Side-chain substitutions in a nanobody against Bartonella single-stranded DNA-binding protein

The site on Bartonella single-stranded DNA-binding protein posed a mixed chemical problem. Its strands and loops placed hydrophobic side chains among charges of both signs and exposed backbone groups, so a binder had to cover nonpolar surface without stranding polar atoms. All structures and binding outcomes here were computed, and no affinity measurements support them.

Target sequence: MLNKVTLIGYLGADPEGKMMPSGAEIVNFQLATSQSYTDKETHQKIKKTEWHSVVIFNPQLAKIALQYLNKGSKIYLEGQLQTRKWQDKKGQDHSTTEIILPQYKSK

Starting nanobody: QVQLVESGGGLVQAGDSLRLSCAASGRTDDIFAMGWFRQAPGKERERVASIYLYFDFTDYADSVKGRFTISRDNAKRTLYLQMNTLKPEDTAVYYCAADDFYRESYWGQGTQVTVSS

The predicted pose of the binder on its target:
Amino acid sequence: MLNKVTLIGYLGADPEGKMMPSGAEIVNFQLATSQSYTDKETHQKIKKTEWHSVVIFNPQLAKIALQYLNKGSKIYLEGQLQTRKWQDKKGQDHSTTEIILPQYKSK
Amino acid sequence: QVQLVESGGGLVQAGDSLRLSCAASGRTDDIFAMGWFRQAPGKERERVASIYLYFDFTDYADSVKGRFTISRDNAKRTLYLQMNTLKPEDTAVYYCAADDFYRESYWGQGTQVTVSS
């Protein structure tokens, strides 16, 4: 089975760190990717943007992201899709699909 | 789900060594990091040492650097904390913690370490 995602895009905001109970720090950010094409009927250029939730579990990459990335940074990443389920304070179930970077070495 | 069970705590004298163990069972394949925390009476919980299981990366609190060593036996799914040159200020309940790639966290029940002068 294969689960691989490759993206080149721009950060929508500064990366955010979260300290986990083990003492590990993970890093989250939103990544924008865009496509442009010309509408054949109107001949207008159209830009479509997709937002991706990214989570870094690799400690070396997490440190680099916190130190060097900010809103507007352009990056290349390889990761995998993962959907986690969680329940809010009202007991409602939610599913969130993220791109995780579990094993990447630092650049 | 993951269960963590600490052992190895006890009463020792200053200068002694002690080795804590944390046995992990259940669905442990998804754990990416484990660590040890401690909490003394009336104080906030303090990180002691952390280990990333797939990146050969460890980190220590300044107060224990050079004295404590975190390690793991992958075959036995056991996390260790070797505590050397113990001091009275190391007295605390020590907890094992683990985090998985699905952002689930697991704690042990804790093991008491008491260091007398």
């Amino acid at each position: 089975m294969l689960n691989k995602v490759t993206l080149i895009g721009y950060l929508g905001a500064d990366p955010e760190g979260k300290m986990m109970p083990s003492g590990a720090e993970i890093v989250n950010f939103q990544l924008a990717t865009s496509q442009s094409y010309t509408d054949k009927e109107t001949h207008q250029k159209i830009k479509k943007t997709e937002w991706h939730s990214v989570v870094i579990f690799n400690p070396q990459l997490a440190k680099i992201a916190l130190q060097y990335l900010n809103k507007g940074s352009k990056i290349y990443l390889e990761g995998q899709l993962q959907t986690r389920k969680w329940q809010d304070k009202k007991g409602q179930d939610h599913s969130t699909t993220e791109i995780i970077l579990p094993q990447y070495k630092s650049k | 789900q993951v269960q963590l069970v600490e052992s190895g705590g006890g009463l020792v004298q200053a200068g002694d060594s002690l080795r804590l163990s944390c046995a992990a069972s259940g669905r442990t394949d998804d754990i990416f990091a484990m660590g040890w925390f401690r909490q003394a009476p009336g104080k906030e919980r303090e990180r002691v040492a952390s280990i990333y299981l797939y990146f050969d990366f460890t980190d220590y609190a300044d107060s224990v650097k050079g004295r404590f060593t975190i390690s793991r036996d992958n075959a036995k799914r056991t996390l260790y904390l070797q505590m050397n040159t113990l001091k009275p200020e190391d007295t605390a309940v020590y907890y094992c913690a683990a985090d998985d790639f699905y952002r689930e966290s697991y704690w042990g029940q804790g093991t008491q370490v008491t260091v007398s002068s």

Residues are numbered sequentially along each chain, not by an antibody scheme. Substitutions always refer to the binder. Each variant was made from, and compared with, the best design so far, called the baseline.

1. R103Q replaced a CDR3 arginine that lay against target I26, V55 and R84, hydrogen-bonded to N28 and formed a salt bridge with E98, but also sat near the positive charges of K18 and R84. Computed binding went up, and the variant became the baseline. The glutamine kept contact with target I26 and hydrogen-bonded to K18. Relief of charge repulsion probably outweighed the lost salt bridge.

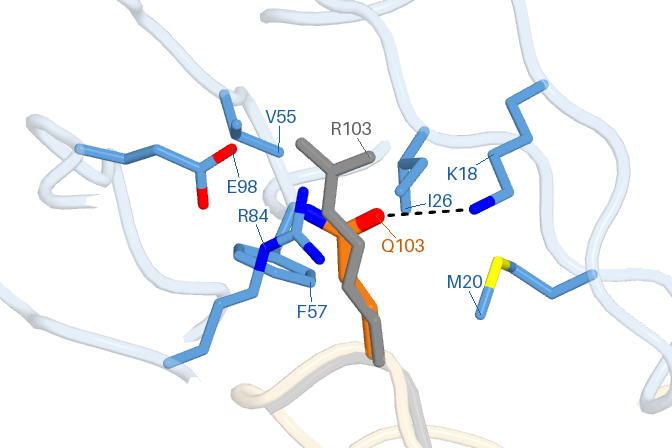
R103Q with target K18, I26, R84 and E98, showing the old side chain in gray, the new one in orange and target residues in blue. Only one of the repeated predictions is pictured each time, with dashes for its possible hydrogen bonds; the discussion ignores those that don't recur across predictions.

2. Y54R changed a CDR2 tyrosine resting on target Q103 and Y104, and A97G removed a CDR3 methyl group that contacted target P21. The variant scored below the baseline and was dropped. R54 made a backbone hydrogen bond to target Q103 but lost Y104, while G97 only grazed P21 and S22. Reduced packing at either position could have been responsible.

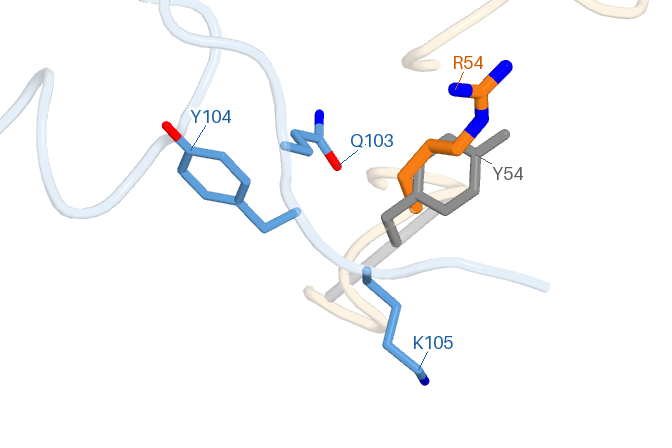
Y54R beside target Q103, Y104 and K105.

3. M34R, Y54E and F101Y were combined. In CDR1, M34 only brushed target S22, while Y54 contacted target Q103 and Y104. In CDR3, F101 packed against target F57 and P102, with its backbone bonded to Q82. The predicted effect was positive, and all three were carried forward. R34 remained marginal, and E54 kept the tyrosine's partners while adding a backbone hydrogen bond to target Q103. Y101 preserved the phenylalanine's contacts, reached target Y104 and hydrogen-bonded to the Q103 backbone. Its hydroxyl was a plausible contributor, although no substitution was isolated.

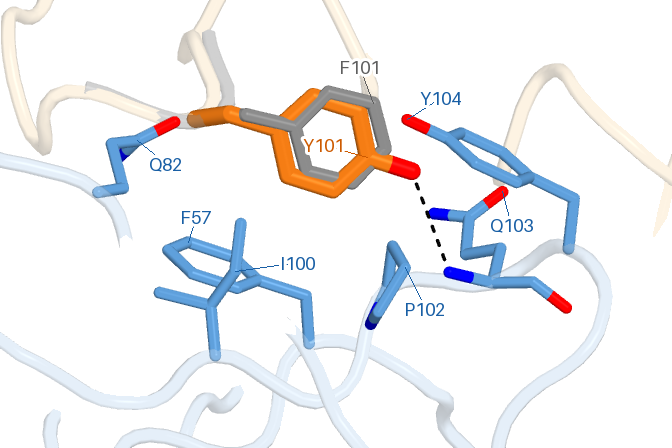
F101Y among target F57, Q82, P102, Q103 and Y104.

4. Y52F removed the hydroxyl from a CDR2 tyrosine that packed against target A24, P59 and Q103 and hydrogen-bonded to the E25 backbone. Computed binding fell sharply, and Y52 was retained. The phenylalanine kept the packing but lost the bond to target E25, and the backbone bond from binder F32 to target Q103 also disappeared. The hydroxyl therefore appeared to anchor the ring to the target strand.

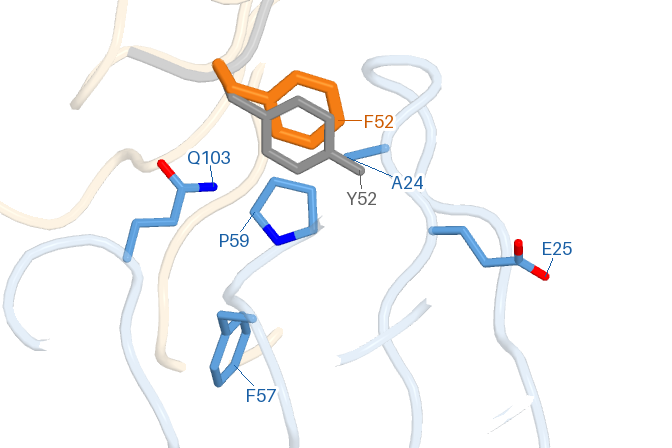
Y52F with target A24, E25, P59 and Q103.

5. S50D put a carboxylate where a CDR2 serine met target G23, and Y102F altered a CDR3 ring lying on target Q82 and R84. The calculation strongly disfavored the pair, which was discarded. No reliable binding geometry emerged, so new contacts could not be assigned. A charge pressed against glycine might have been poorly solvated, but the missing hydroxyl could also have mattered.

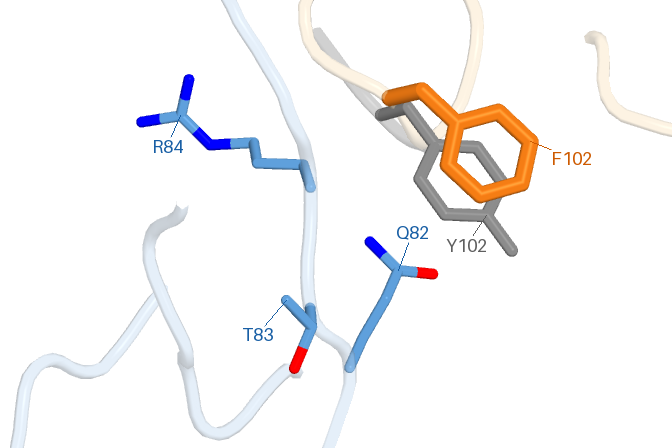
Y102F near target Q82, T83 and R84, with the variant laid onto the earlier design's pose.

6. G35Y, S50L and F55Y enlarged residues in CDR1 and CDR2. G35 had scarcely reached target S22, S50 had contacted G23, and F55 had rested on target Q103. The variant scored far below the baseline and was set aside. Y35 packed against target S22 and Y55 stayed on Q103, but L50 found no stable partner. Binder R47 lost target G23, and binder F32 lost I26 and its backbone bond to Q103, suggesting that added bulk had shifted the interface.

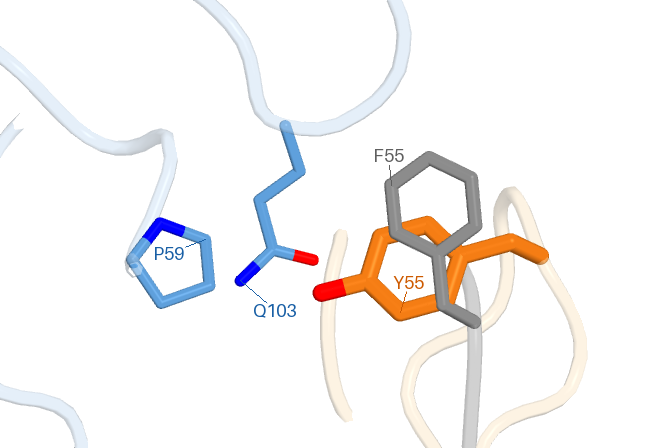
F55Y next to target P59 and Q103.

7. Y52D exchanged the tyrosine spanning target A24, E25, P59 and Q103 for a short acidic residue. The predicted effect was strongly negative, leaving the baseline unchanged. Of those partners, aspartate retained only target Q103. It was probably too short to reach the E25 backbone and too polar to replace the ring against A24 and P59.

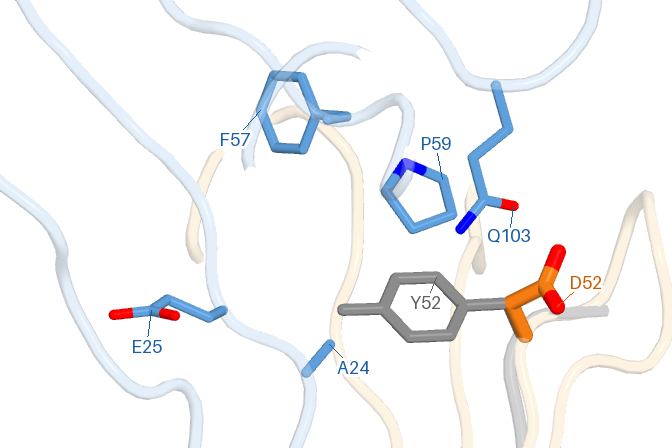
Y52D with target A24, E25, P59 and Q103.

8. Y101H and S105T both altered CDR3. Y101 had packed against target F57, P102 and Y104 and bonded to Q82 and the Q103 backbone, while S105 had touched target P21. Computed binding went down substantially, and neither was kept. H101 preserved the hydrogen bonds and traded target Y104 for I100, and T105 still touched P21. Binder R47 and S50 lost target G23, but these modest changes did not clearly explain so large a decline.

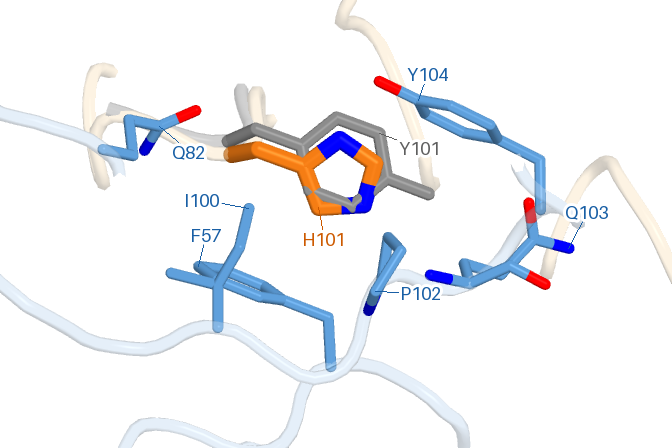
Y101H among target F57, Q82, I100, P102, Q103 and Y104.

9. A33S added a hydroxyl to a CDR1 alanine at the fringe of target S22 and A24. Y52H replaced the tyrosine that covered target A24, P59 and Q103 and bonded to E25. Together they were expected to hurt binding considerably and were rejected. S33 hydrogen-bonded to target S22. H52 bonded to the target F57 backbone but lost A24 and E25, consistent with a need for tyrosine's particular reach.

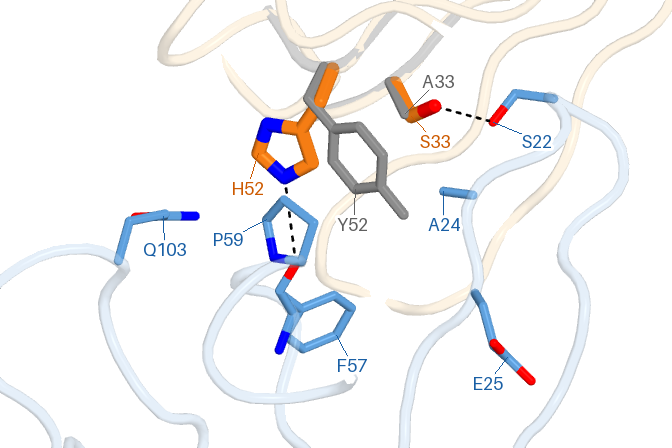
Y52H and A33S with target S22, A24, E25, F57 and P59.

10. F32N and F55Q replaced aromatic rings with amides. In CDR1, F32 had packed against target A24, I26, F57 and Q103, with a backbone bond to Q103, which F55 also touched. This variant scored well below the baseline and was not retained. Both amide residues hydrogen-bonded to target Q103, and Q55 also reached P59 and Q60, but N32 lost A24 and I26. The added polar contacts apparently could not compensate for uncovering that hydrophobic patch.

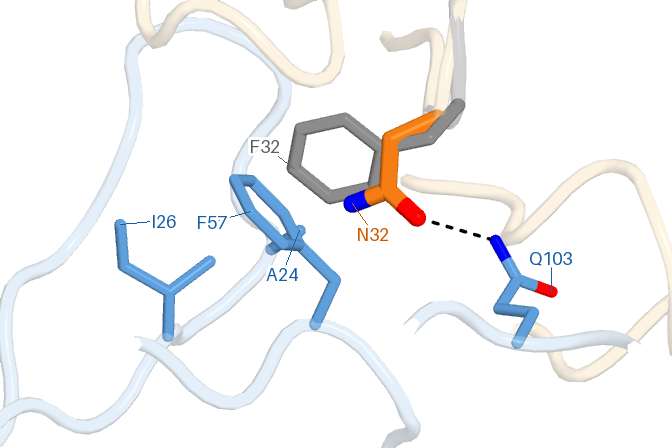
F32N beside target A24, I26, F57 and Q103.

11. G35I added a branched side chain at the edge of target S22. Y101M replaced the ring that contacted target F57, P102 and Y104 in a residue also bonded to Q82 and Q103. The pair was heavily disfavored by the calculation and was dropped. I35 packed against target P21 and S22, but M101 kept only F57, and binder F32 again lost target I26. Both crowding at position 35 and the missing ring were plausible causes.

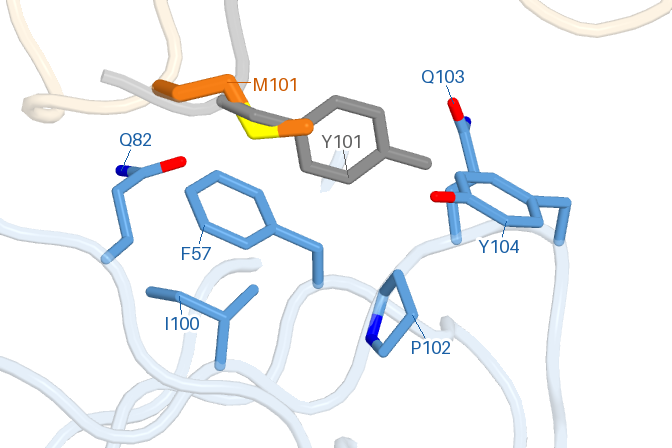
Y101M with target F57, Q82, P102, Q103 and Y104.

12. I31L changed a CDR1 residue with no persistent target contact, and F55A trimmed the ring resting on target Q103. Computed binding rose, and both entered the baseline. L31 still lacked a steady partner, whereas A55 contacted target P59 and Q103 and made a backbone hydrogen bond to Q103. Binder F32 no longer packed against target Q103, nor binder Y101 against Y104. The smaller residue may have let CDR2 settle closer, although an indirect effect of L31 was not excluded.

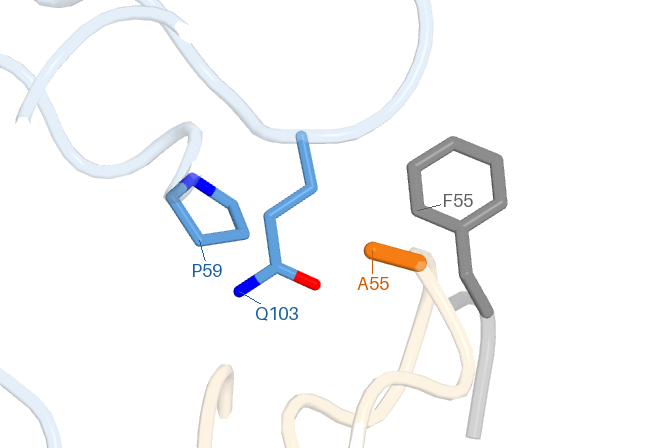
F55A next to target P59 and Q103.

13. Y52F removed the hydroxyl bonded to the target E25 backbone, while F57Y added one to a CDR2 ring lying on target P59. The predicted effect was negative, so the baseline stood. Both rings kept their packing, Y57 hydrogen-bonded to target K63, and binder S50 bonded to the S22 backbone. These gains apparently did not repay the lost bond to E25.

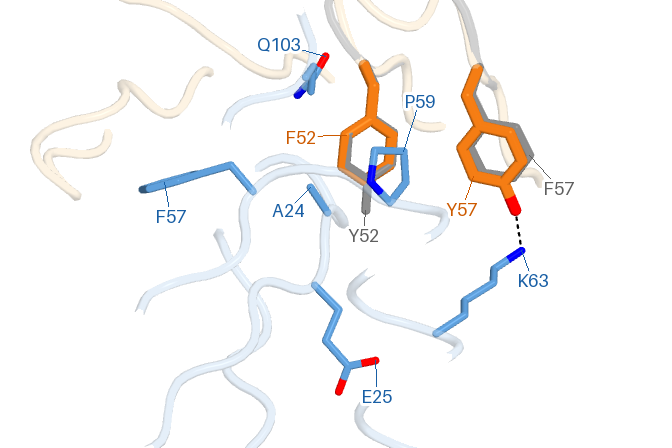
Y52F and F57Y with target A24, E25, P59, K63 and Q103.

14. R34A, A97Y and Q103W were tested together. R34 had grazed target S22, A97 had contacted P21, and binder Q103 had bonded to target K18 while touching I26 and F57. The variant scored far lower than the baseline and was discarded. A34 had no steady contact, Y97 engaged target P21 and S22, and W103 spread over K18, I26, V55 and R84 without the hydrogen bond. Binder R47 and S50 lost target G23, and binder F57 lost P59, suggesting that the large rings displaced the far side of the interface.

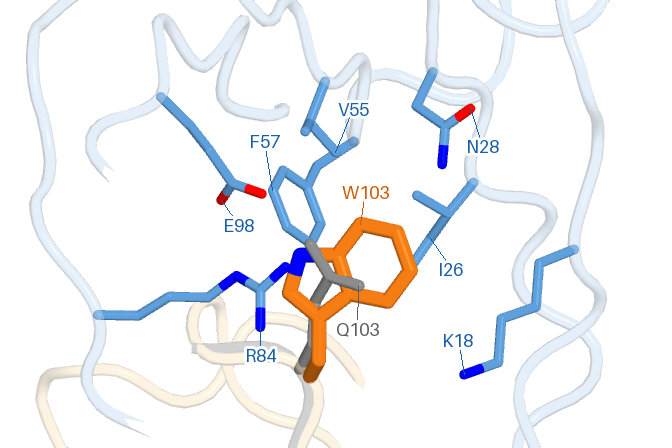
Q103W among target K18, I26, V55, F57 and R84.

15. D99S changed a CDR3 aspartate that touched target M20 and bonded to the side chain and backbone of S22. Y101F removed the hydroxyl from the residue contacting target F57, P102, Q82 and the Q103 backbone. The combination was expected to hurt binding greatly and was not adopted. S99 reproduced the aspartate's contacts, but F101 lost the bond to target Q103, and binder A97 left P21. This agreed with a role for the hydroxyl, though the lost charge could also have contributed.

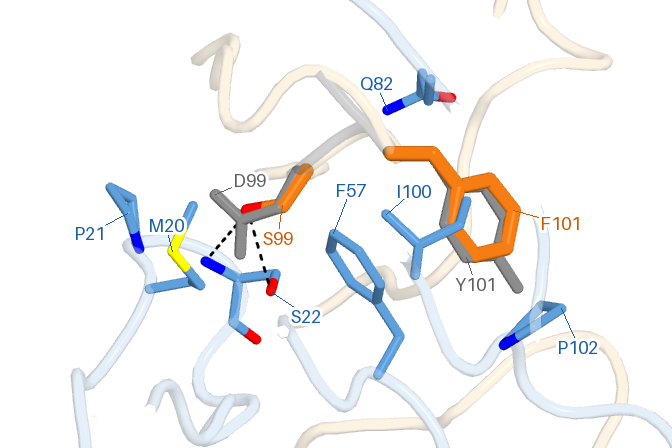
Y101F and D99S with target M20, P21, S22, F57, Q82 and P102.

16. R34E reversed a charge at the margin of target S22, Y52K replaced the ring bonded to target E25, and D99Q neutralized the aspartate bonded to S22. Computed binding dropped steeply, and all three were rejected. The complex could not be placed with confidence. Disturbing the polar anchors at positions 52 and 99 together was a likely cause, but individual effects were unresolved.

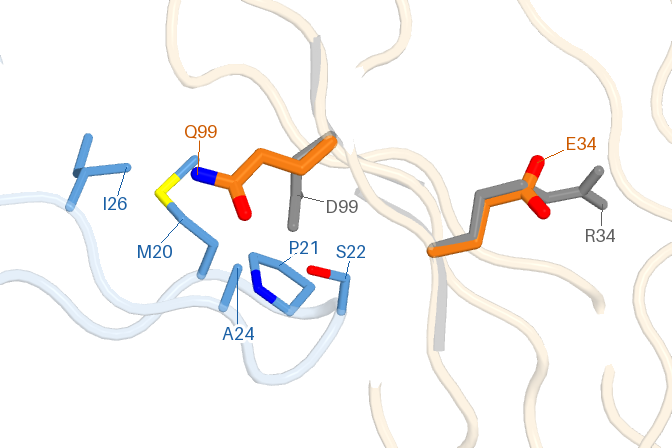
D99Q and R34E near target M20, P21, S22, A24 and I26, with the variant laid onto the earlier design's pose.

17. A33L enlarged the alanine bordering target S22 and A24, and Y101V shortened the residue that packed against target F57 and P102 and bonded to Q82 and Q103. The calculation placed this variant far below the baseline, which was kept. No dependable pose was obtained. Valine lacked tyrosine's ring and hydroxyl, and leucine may have crowded the target loop.

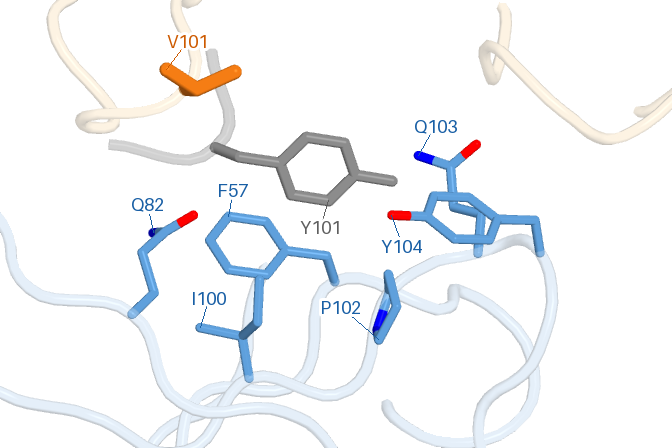
Y101V near target F57, Q82, P102 and Q103, with the variant laid onto the earlier design's pose.

The best design was variant 12, carrying I31L, M34R, Y54E, F55A, F101Y and R103Q. Its predicted binding was far better than that of the starting nanobody, and its interface was modelled with confidence.

Final nanobody: QVQLVESGGGLVQAGDSLRLSCAASGRTDDLFARGWFRQAPGKERERVASIYLEADFTDYADSVKGRFTISRDNAKRTLYLQMNTLKPEDTAVYYCAADDYYQESYWGQGTQVTVSS

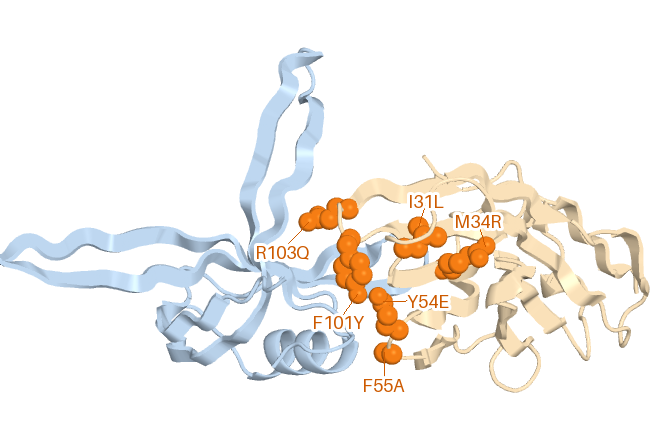
The final complex, with the target in pale blue, the binder in pale orange and side chains that differ from the start as orange spheres.

The predictions favored rings on this target's nonpolar patches, with hydroxyls placed to reach its backbone. The clearest case was binder Y52, covering target A24 and P59 while bonding to E25. The best design also kept binder Y101 against target F57 and P102, bonded to the Q103 backbone, and binder F32 over A24, I26 and F57, although the evidence for both came from combined substitutions. Binder D99 held target S22, and at binder position 103 a neutral amide was preferred to arginine beside target K18 and R84. Acidic E54 and small A55 were compatible with the target loop around Q103.

The calculations disfavored every variant that replaced Y52 or Y101, or that enlarged binder positions 33, 35, 50 or 97, which faced the target segment from P21 to A24. They favored keeping those positions small and preserving the aromatic anchors over adding contacts elsewhere.